Nanobody swaps against a cupin domain

The binder covered a surface of strands and adjoining loops, running from the target's N-terminal region to its C-terminal tail. The target was the (S)-ureidoglycine aminohydrolase cupin domain-containing protein from Hyphomicrobiales, possibly a single domain of it, and the binder was a 121-residue nanobody (VHH). All structures and changes in binding described here were computed, and none was checked by measurement.

Target sequence: MADIATPAVHSLRLQSSLKIGDGTPTGADNLYTDPAGELSVGYWVSDVTSMPVNYTEDEVCVILEGRVRLTAADGASETYGPGDHFFIPSGFSGTWETLEPIRKLYVIREKLTV

Starting nanobody: QVQLVESGGGLVQAGGSLRLSCAASGYTFNINAMGWFRQAPGKEREGVAAMAIGTGYTLYADSVKGRFTISRDKGKNTVYLQMDSLKPEDTATYYCAARRFGEGFGGFRQWGQGTQVTVSS

Predicted starting complex, target first:
Amino acid sequence: MADIATPAVHSLRLQSSLKIGDGTPTGADNLYTDPAGELSVGYWVSDVTSMPVNYTEDEVCVILEGRVRLTAADGASETYGPGDHFFIPSGFSGTWETLEPIRKLYVIREKLTV
Amino acid sequence: QVQLVESGGGLVQAGGSLRLSCAASGYTFNINAMGWFRQAPGKEREGVAAMAIGTGYTLYADSVKGRFTISRDKGKNTVYLQMDSLKPEDTATYYCAARRFGEGFGGFRQWGQGTQVTVSS
């Protein structure tokens, strides 16, 4: 039996010091991007705002704090708050309305193509 | 915001070479790829070459493989397109573009003004 200490798995944990209200209205702490620039994982914060979105990437969002309403181009909408997780597929167009200052974990995939 | 400035275009004879440069400045922290696109009169814009920033992974359109090389300065947000064995069909306006990550801003959405490349026979 090996006597070496098992490496602590805390190095696998996603963590960020990025906080709502750190003096900027929007910010990101991108923790990982793969060598081909296809997969990105990180944290994002924003104050209350509204912005149009046109996704060419796939995005998994986990809302940690705050609240957002997504409205699709056909007018359908849903609101997400803390603990909610959802997927935005490539091709989604609409509006991202940050209703309360927000912090999210994101996983984004976009294959690099020419 | 992000500003992309191309340079290096011009007139060259078939079989010749040109090197294009693109400098990115301003708010560049979330650029994860840069690329070159081109558009000839009356045609749709097409991708030519792209590079993942940080790792140097590259992609090329089939029509330019083996003739064009995308590269970058280490530690700078400057990319180059070395164009060798140029053909008249390479005549186009060449655009530098940047892809950002996060926030629904995917895809190449930051563009330079373009630089003209004309290849005469």

Numbering runs sequentially along each chain, without an antibody scheme. Each trial made one or more swaps in the working design, the best binder predicted up to that point, and was compared with it.

Trial 1. With F29→Y introduced into CDR1, binding was predicted to stay about the same. The phenylalanine had rested on target A28, and the tyrosine reached target G27 as well. Its hydroxyl found no hydrogen-bond partner, so the swap apparently offered little new and was not kept.

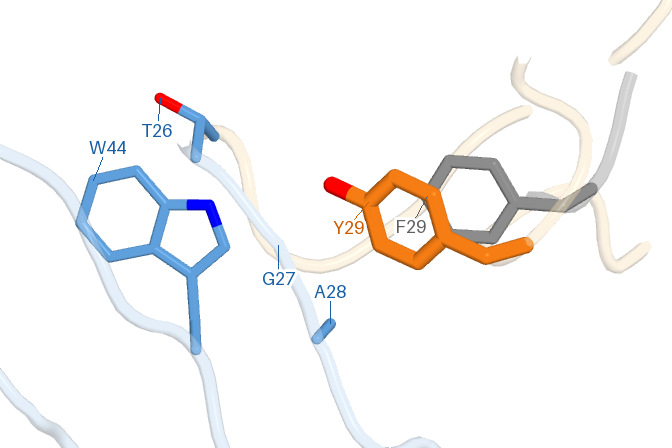
F29→Y beside target T26, G27, A28 and W44, with the old side chain gray, the new one orange and target residues blue, as in all close-ups. The close-ups each come from a single predicted structure, whose polar contacts are dashed; a bond that most other predictions lack is treated as absent in the text.

Trial 2. Y57→A/G107→F gave a likely poorer binder than the working design. In CDR2, Y57 had lain against target A36, while the backbone of G107 in CDR3 had hydrogen-bonded to target T56 and E110. The variant could not be placed reliably. Either removing one ring or adding the other might have been responsible.

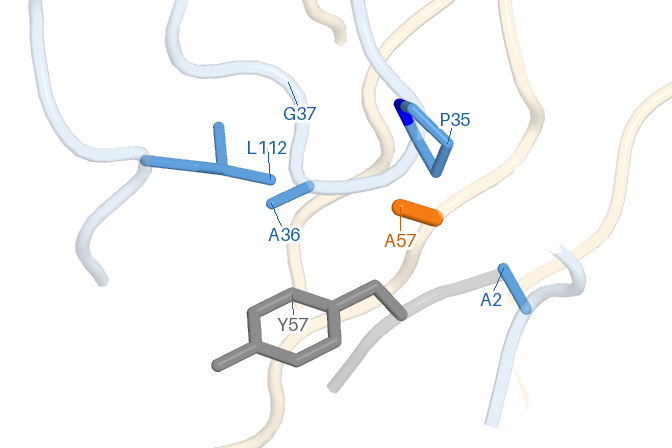
Y57→A with target P35, A36, G37 and L112.

Trial 3. For G107→L alone, the predicted interface was worse than that of the working design. No dependable binding position emerged. Glycine lets a backbone approach closely and bend in ways other residues resist, so leucine probably interfered with the hydrogen bonds to target T56 and E110.

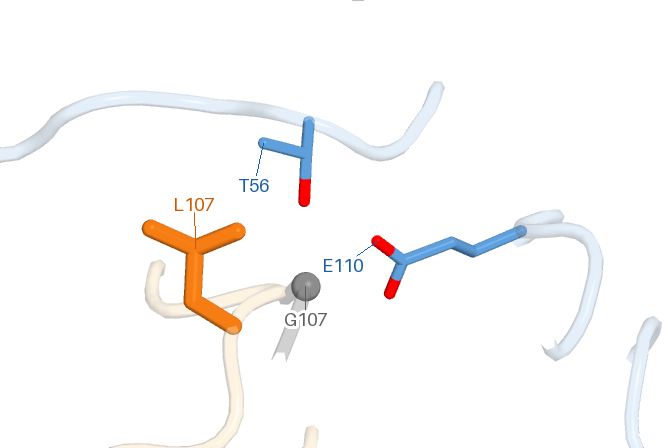
G107→L with target T56 and E110.

Trial 4. The A52→N/G106→R/R109→K variant was expected to bind less tightly. Binder A52 had touched target A36, the G106 backbone had bonded to target T56 and E57, and binder R109 to the backbone of target N54. The new arrangement was uncertain. Arginine may have crowded a close backbone contact, but the three swaps could not be separated.

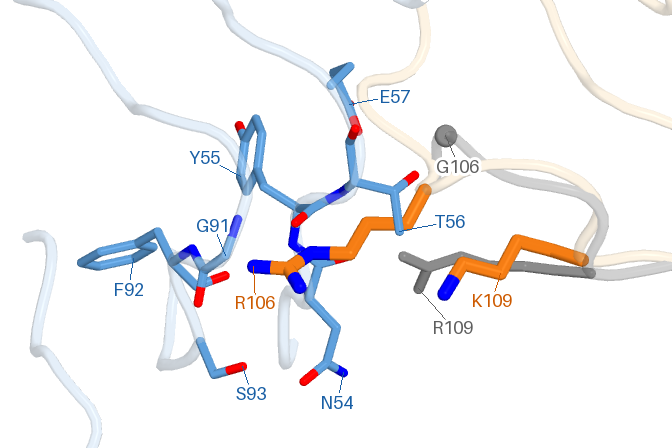
G106→R/R109→K near target N54, Y55, T56 and E57, with the variant overlaid on the earlier design's pose.

Trial 5. The F101→L variant was a stronger binder in the prediction. This CDR3 phenylalanine had leaned on target N30, whereas leucine settled against target S40, Y106 and I108. A smaller, branched side chain seemed to fit this partly hydrophobic strand surface better than a flat ring. The variant became the working design.

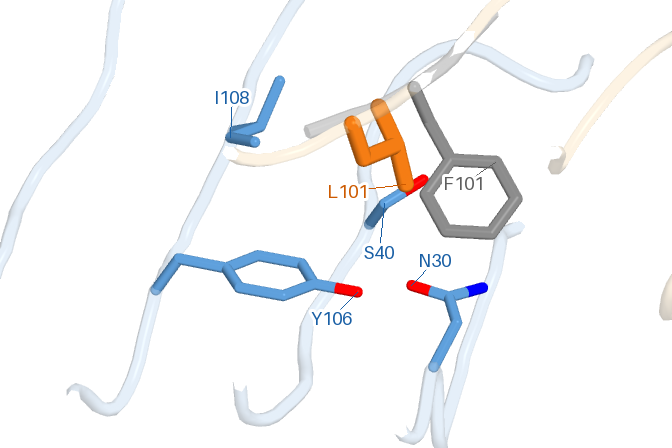
F101→L among target N30, S40, Y106 and I108.

Trial 6. For F108→A, the computed call was worse. The CDR3 ring had covered target L112 in the C-terminal tail, and with alanine the model found no convincing placement. A methyl group was probably too small to shield that leucine, and the working design kept its ring.

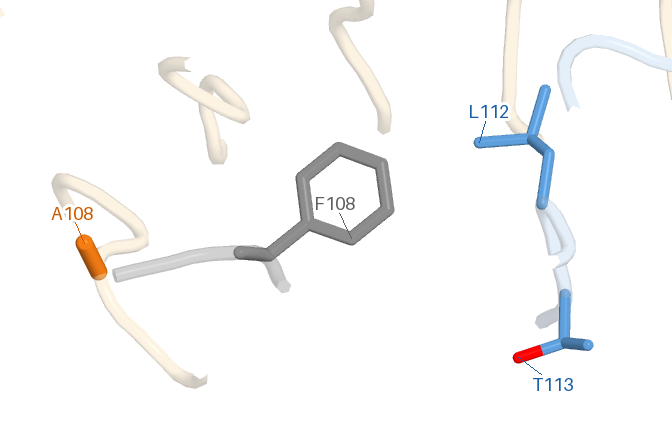
F108→A near target L112 and T113, superimposed on the earlier design's pose.

Trial 7. With F29→S/L59→W/R99→A introduced, binding was predicted to weaken greatly. Binder F29 had lain along target T26 to A28, and L59 along target L112 to V114. Binder R99 had hydrogen-bonded to the backbones of target G37 and E110, which an alanine side chain cannot do. That was one plausible cause, but the variant's position was unresolved and no swap was isolated.

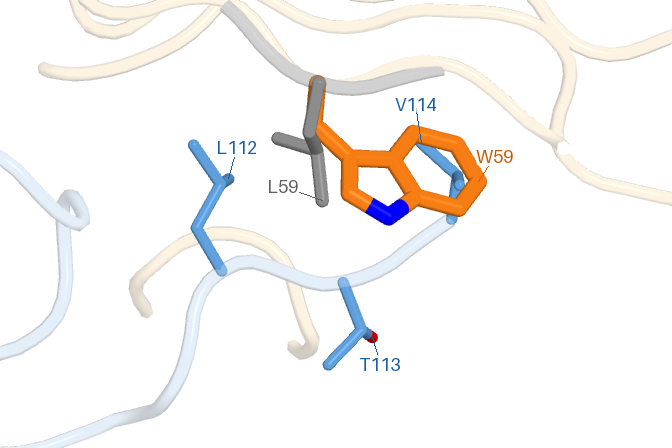
L59→W beside target L112, T113 and V114, laid over the earlier design's pose.

Trial 8. A52→V gave a likely better binder and was carried forward. The CDR2 alanine had only grazed target G37 and L112, while valine sat against G37, apparently filling a small gap. CDR3 contacts shifted too: binder E103 gained hydrogen bonds to target T26 and W44, and binder R109 to the N54 backbone. The binder lost its N32 bond to target S40, its G104 bond to target N54 and its F105 contact with target P52, so the benefit may not have been purely local.

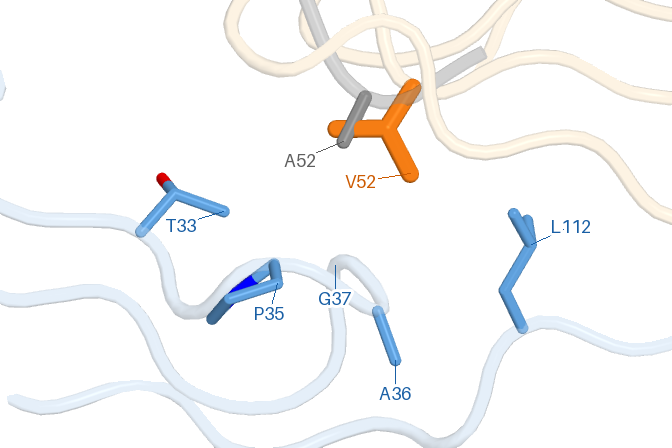
A52→V with target T33, P35, A36, G37 and L112.

Trial 9. For V52→I, the modelled interface was worse. Isoleucine kept the contact with target G37 and reached L112, as did binder Y57. In CDR3, the G102 backbone gained a bond to target W44, but E103 lost its bonds to target T26 and W44. The extra carbon may have nudged the binder out of position, suggesting that valine was about the size this site could take.

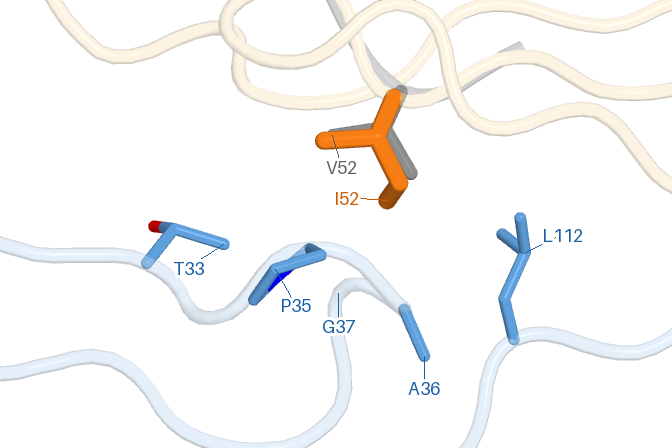
V52→I with target T33, P35, A36, G37 and L112.

Trial 10. The F29→Y/Y57→F variant was expected to bind about as well as the working design, which stayed unchanged. Phenylalanine at 57 covered target P35 and A36 just as tyrosine had, suggesting that the hydroxyl was dispensable. Tyrosine at 29 kept target G27 and A28 but left T26. Binder Y27 also lost its contact with target P25, and E103 its bond to target T26, at no evident net cost.

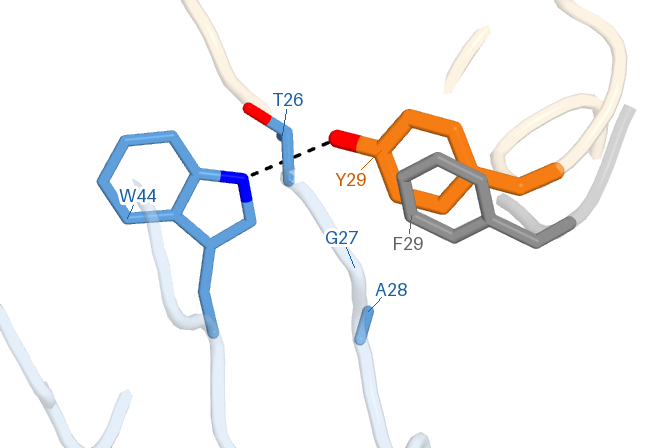
F29→Y with target T26, G27, A28 and W44.

Trial 11. The G104→Y variant was a weaker binder in the prediction. This CDR3 glycine had skimmed target V53, N54, Y55 and E57, while tyrosine lay against target M51. Binder G102 gained a backbone bond to target W44, but L101 lost its contact with target N30 and E103 its bonds to target T26 and W44. Making room for the ring probably disturbed the rest of the loop.

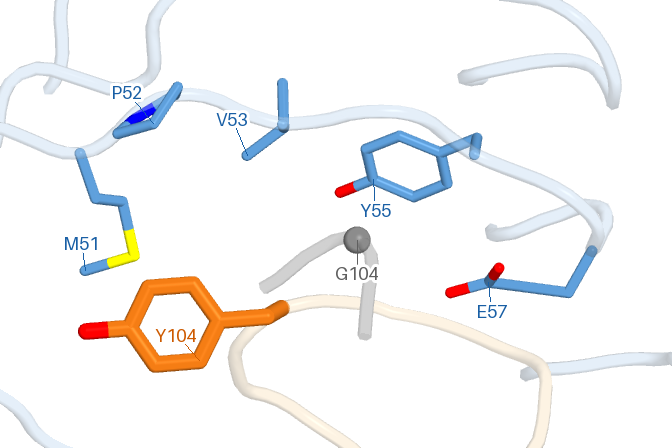
G104→Y beside target M51, P52, V53, Y55 and E57.

Trial 12. For E103→A/F108→W, the computed call was better, and both swaps entered the working design. Glutamate had bonded to target T26 and W44 and lain against W44 and M51, whereas alanine nestled against target W96. Tryptophan still covered target L112 and added a hydrogen bond to the T113 backbone, which a phenylalanine ring cannot supply. Binder A33 gained contact with target L112, while Y27 left target P25. Removing a charge from aromatic surroundings and adding the bond could each have helped.

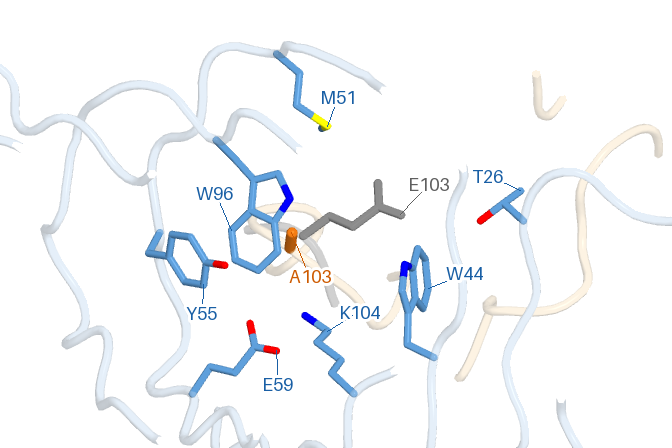
E103→A among target T26, W44, M51, E59, W96 and K104.

Trial 13. With G102→S introduced into CDR3, binding was predicted to weaken. Glycine had sat loosely near target W44, E57, E59 and I108. Serine formed a hydrogen bond to target W44, but binder A103 came away from target W96 and binder A33 from target L112. The new bond apparently did not repay the lost packing.

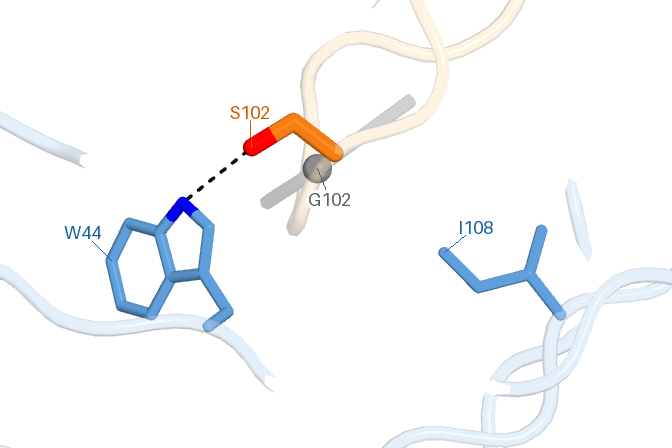
G102→S with target W44 and I108.

Trial 14. F29→S/N30→T/L59→F gave a likely better binder, and all three were kept. Serine traded the ring's packing along target T26 to A28 for a hydrogen bond to the A28 backbone. Threonine met target G27, where the asparagine had made no lasting contact. Phenylalanine at 59 kept target L112 and V114 and exchanged T113 for A36, bridging two loops. Binder Y27 also settled onto target P25 and T26, and N32 bonded to target S40 again. CDR1 seemed better seated, though credit could not be divided.

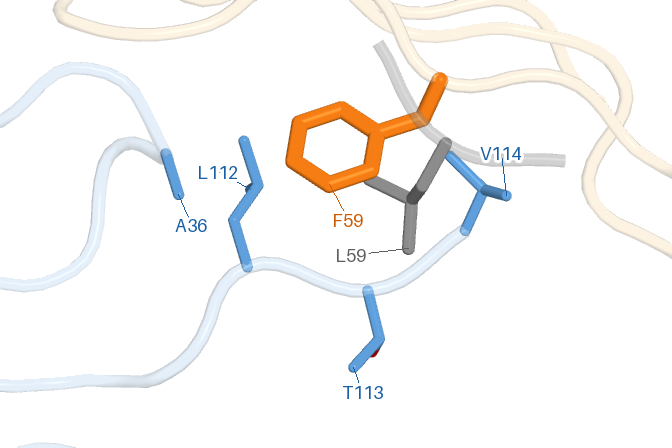
L59→F with target A36, L112, T113 and V114.

Trial 15. For F59→L/L101→F/G107→R, the predicted interface was far worse. Leucine at 59 gave up target A36 for T113, and phenylalanine at 101 lost target I108 while reaching A28 and S40. Arginine at 107 only brushed target T56 and E110, without the backbone bonds glycine had made. Binder N32, A33 and G102 also lost their contacts with target S40, L112 and K104, respectively. The swaps at 101 and 107 both ran against earlier single-swap predictions, so the damage may have been shared.

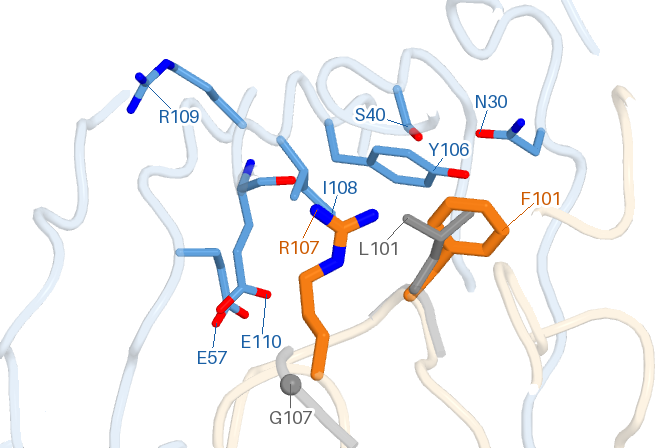
L101→F/G107→R among target N30, S40, E57, Y106, I108 and E110.

Trial 16. The N32→Q/R99→G/L101→A variant was expected to bind far less tightly. Binder N32 had bonded to target S40, and L101 had fitted against target N30, Y106 and I108. Binder R99 had combined its bonds to the target backbone with a salt bridge to target E110 and packing on L112. The model could not settle on a complex, plausibly because so much side-chain contact was removed at once.

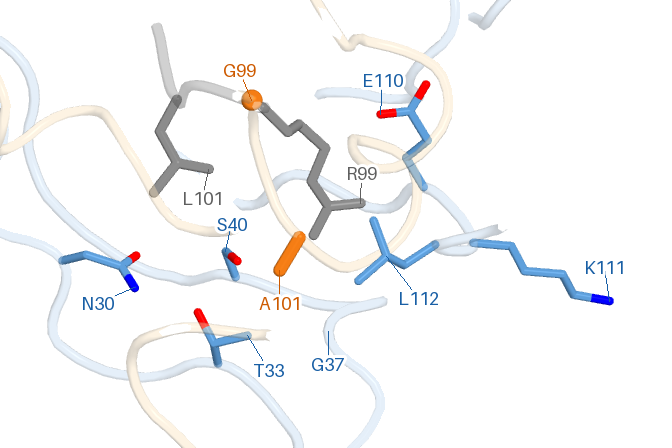
R99→G/L101→A near target N30, G37, S40, E110 and L112, overlaid on the earlier design's pose.

Trial 17. The S29→M/T30→V/F59→V variant was a much weaker binder in the prediction. Methionine lost the bond to target A28 and found no stable partner. Valine at 30 left target G27 and hardly reached A28, while valine at 59 held target L112 and V114 but lost A36. New contacts from binder A50 to target L112 and G106 to target T56 apparently could not compensate. Binder Y27, N32 and A33 also came off target T26, S40 and L112, pointing to a less well seated CDR1.

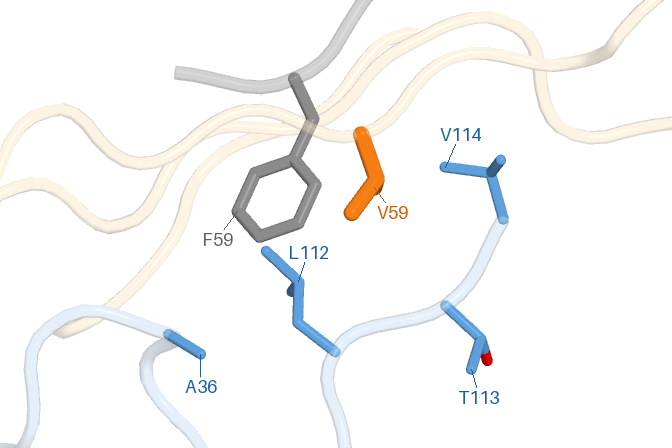
F59→V with target A36, L112, T113 and V114.

Trial 18. For L101→Y/A103→T/W108→F, the computed call was far worse. Binder L101 had fitted target N30, Y106 and I108, A103 had met target W44 and W96, and W108 had bonded to the T113 backbone. No trustworthy structure resulted. Larger side chains at 101 and 103 may have crowded the strands, and phenylalanine could not make the tryptophan's bond, but the cause remained open.

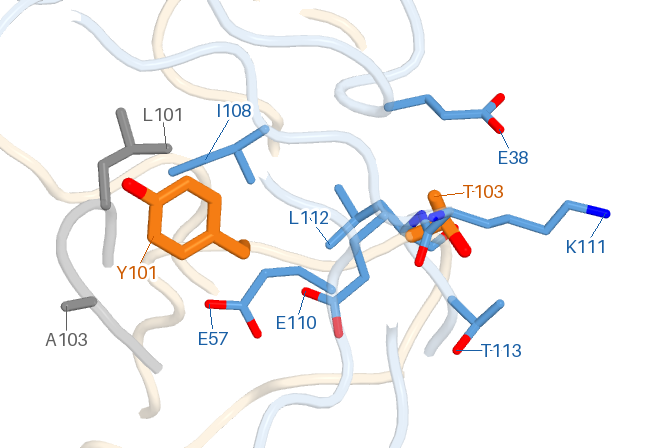
L101→Y/A103→T with target E57, I108, E110 and L112, superimposed on the earlier design's pose.

Trial 19. With S29→L/T30→L/R99→H introduced, binding was predicted to weaken sharply. Leucine at 29 lay on target G27 and A28 without serine's bond, and leucine at 30 moved from G27 to A28. The shorter histidine still bonded to target E110 and touched L112, but lacked arginine's salt bridge and its bond to G37. Binder G106 and R109 gained contacts with target T56 and N54, while Y27 and N32 lost theirs with target P25, T26 and S40. Changes in either loop could explain the drop.

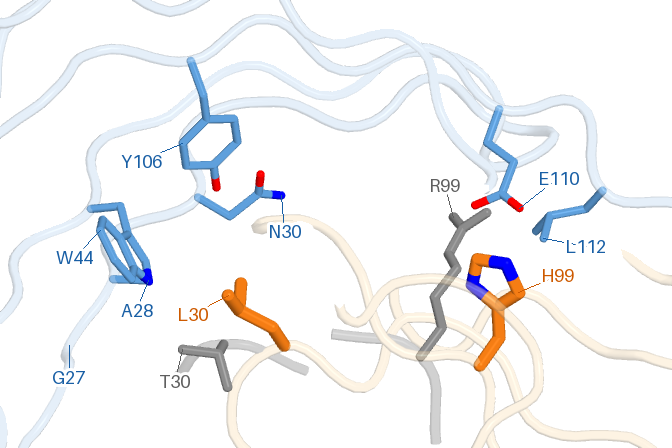
T30→L/R99→H with target G27, A28, N30, E110 and L112.

The best design was the one from trial 14, carrying F29→S/N30→T/A52→V/L59→F/F101→L/E103→A/F108→W. It was predicted to bind far better than the starting nanobody, with a confidently modelled interface.

Final nanobody: QVQLVESGGGLVQAGGSLRLSCAASGYTSTINAMGWFRQAPGKEREGVAAMVIGTGYTFYADSVKGRFTISRDKGKNTVYLQMDSLKPEDTATYYCAARRLGAGFGGWRQWGQGTQVTVSS

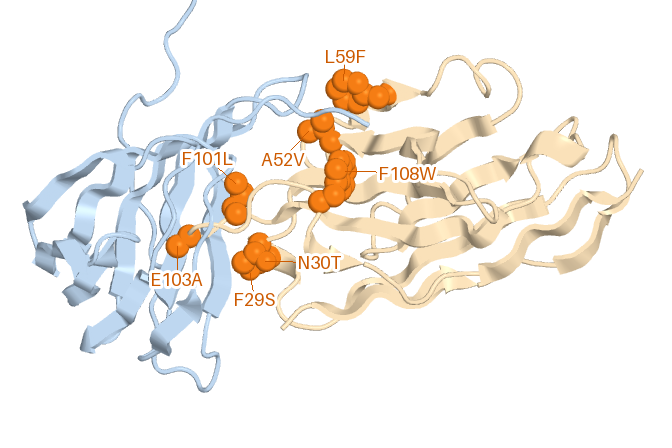
The whole final complex, with the target pale blue, the binder pale orange and side chains that differ from the start as orange spheres.

The predictions favored a CDR3 that lay close to the target and bonded through its backbone to target Y55, T56, E57, K104 and E110. Glycine was preferred at binder 102, 104 and 107, where single swaps each weakened predicted binding, and probably at 106. Arginine at 99 tied target G37, E110 and L112 together. Every variant lacking it was predicted to be far worse, though all carried other swaps.

Around that loop, the predictions favored hydrophobic side chains of matched size: leucine at binder 101 against target Y106 and I108, valine at 52 against G37, and a large aromatic at 108 over L112. Either tyrosine or phenylalanine appeared to serve at 57, over target P35 and A36. Support for tryptophan specifically at 108, alanine at 103 by target W96, phenylalanine at 59, and small polar residues at 29 and 30 along target G27 and A28 came only from combined swaps.

The predictions argued against adding side chains at the CDR3 glycines, overfilling 52 or 101, and stripping the ring from 108. A new contact was a poor guide when it displaced the neighboring ones.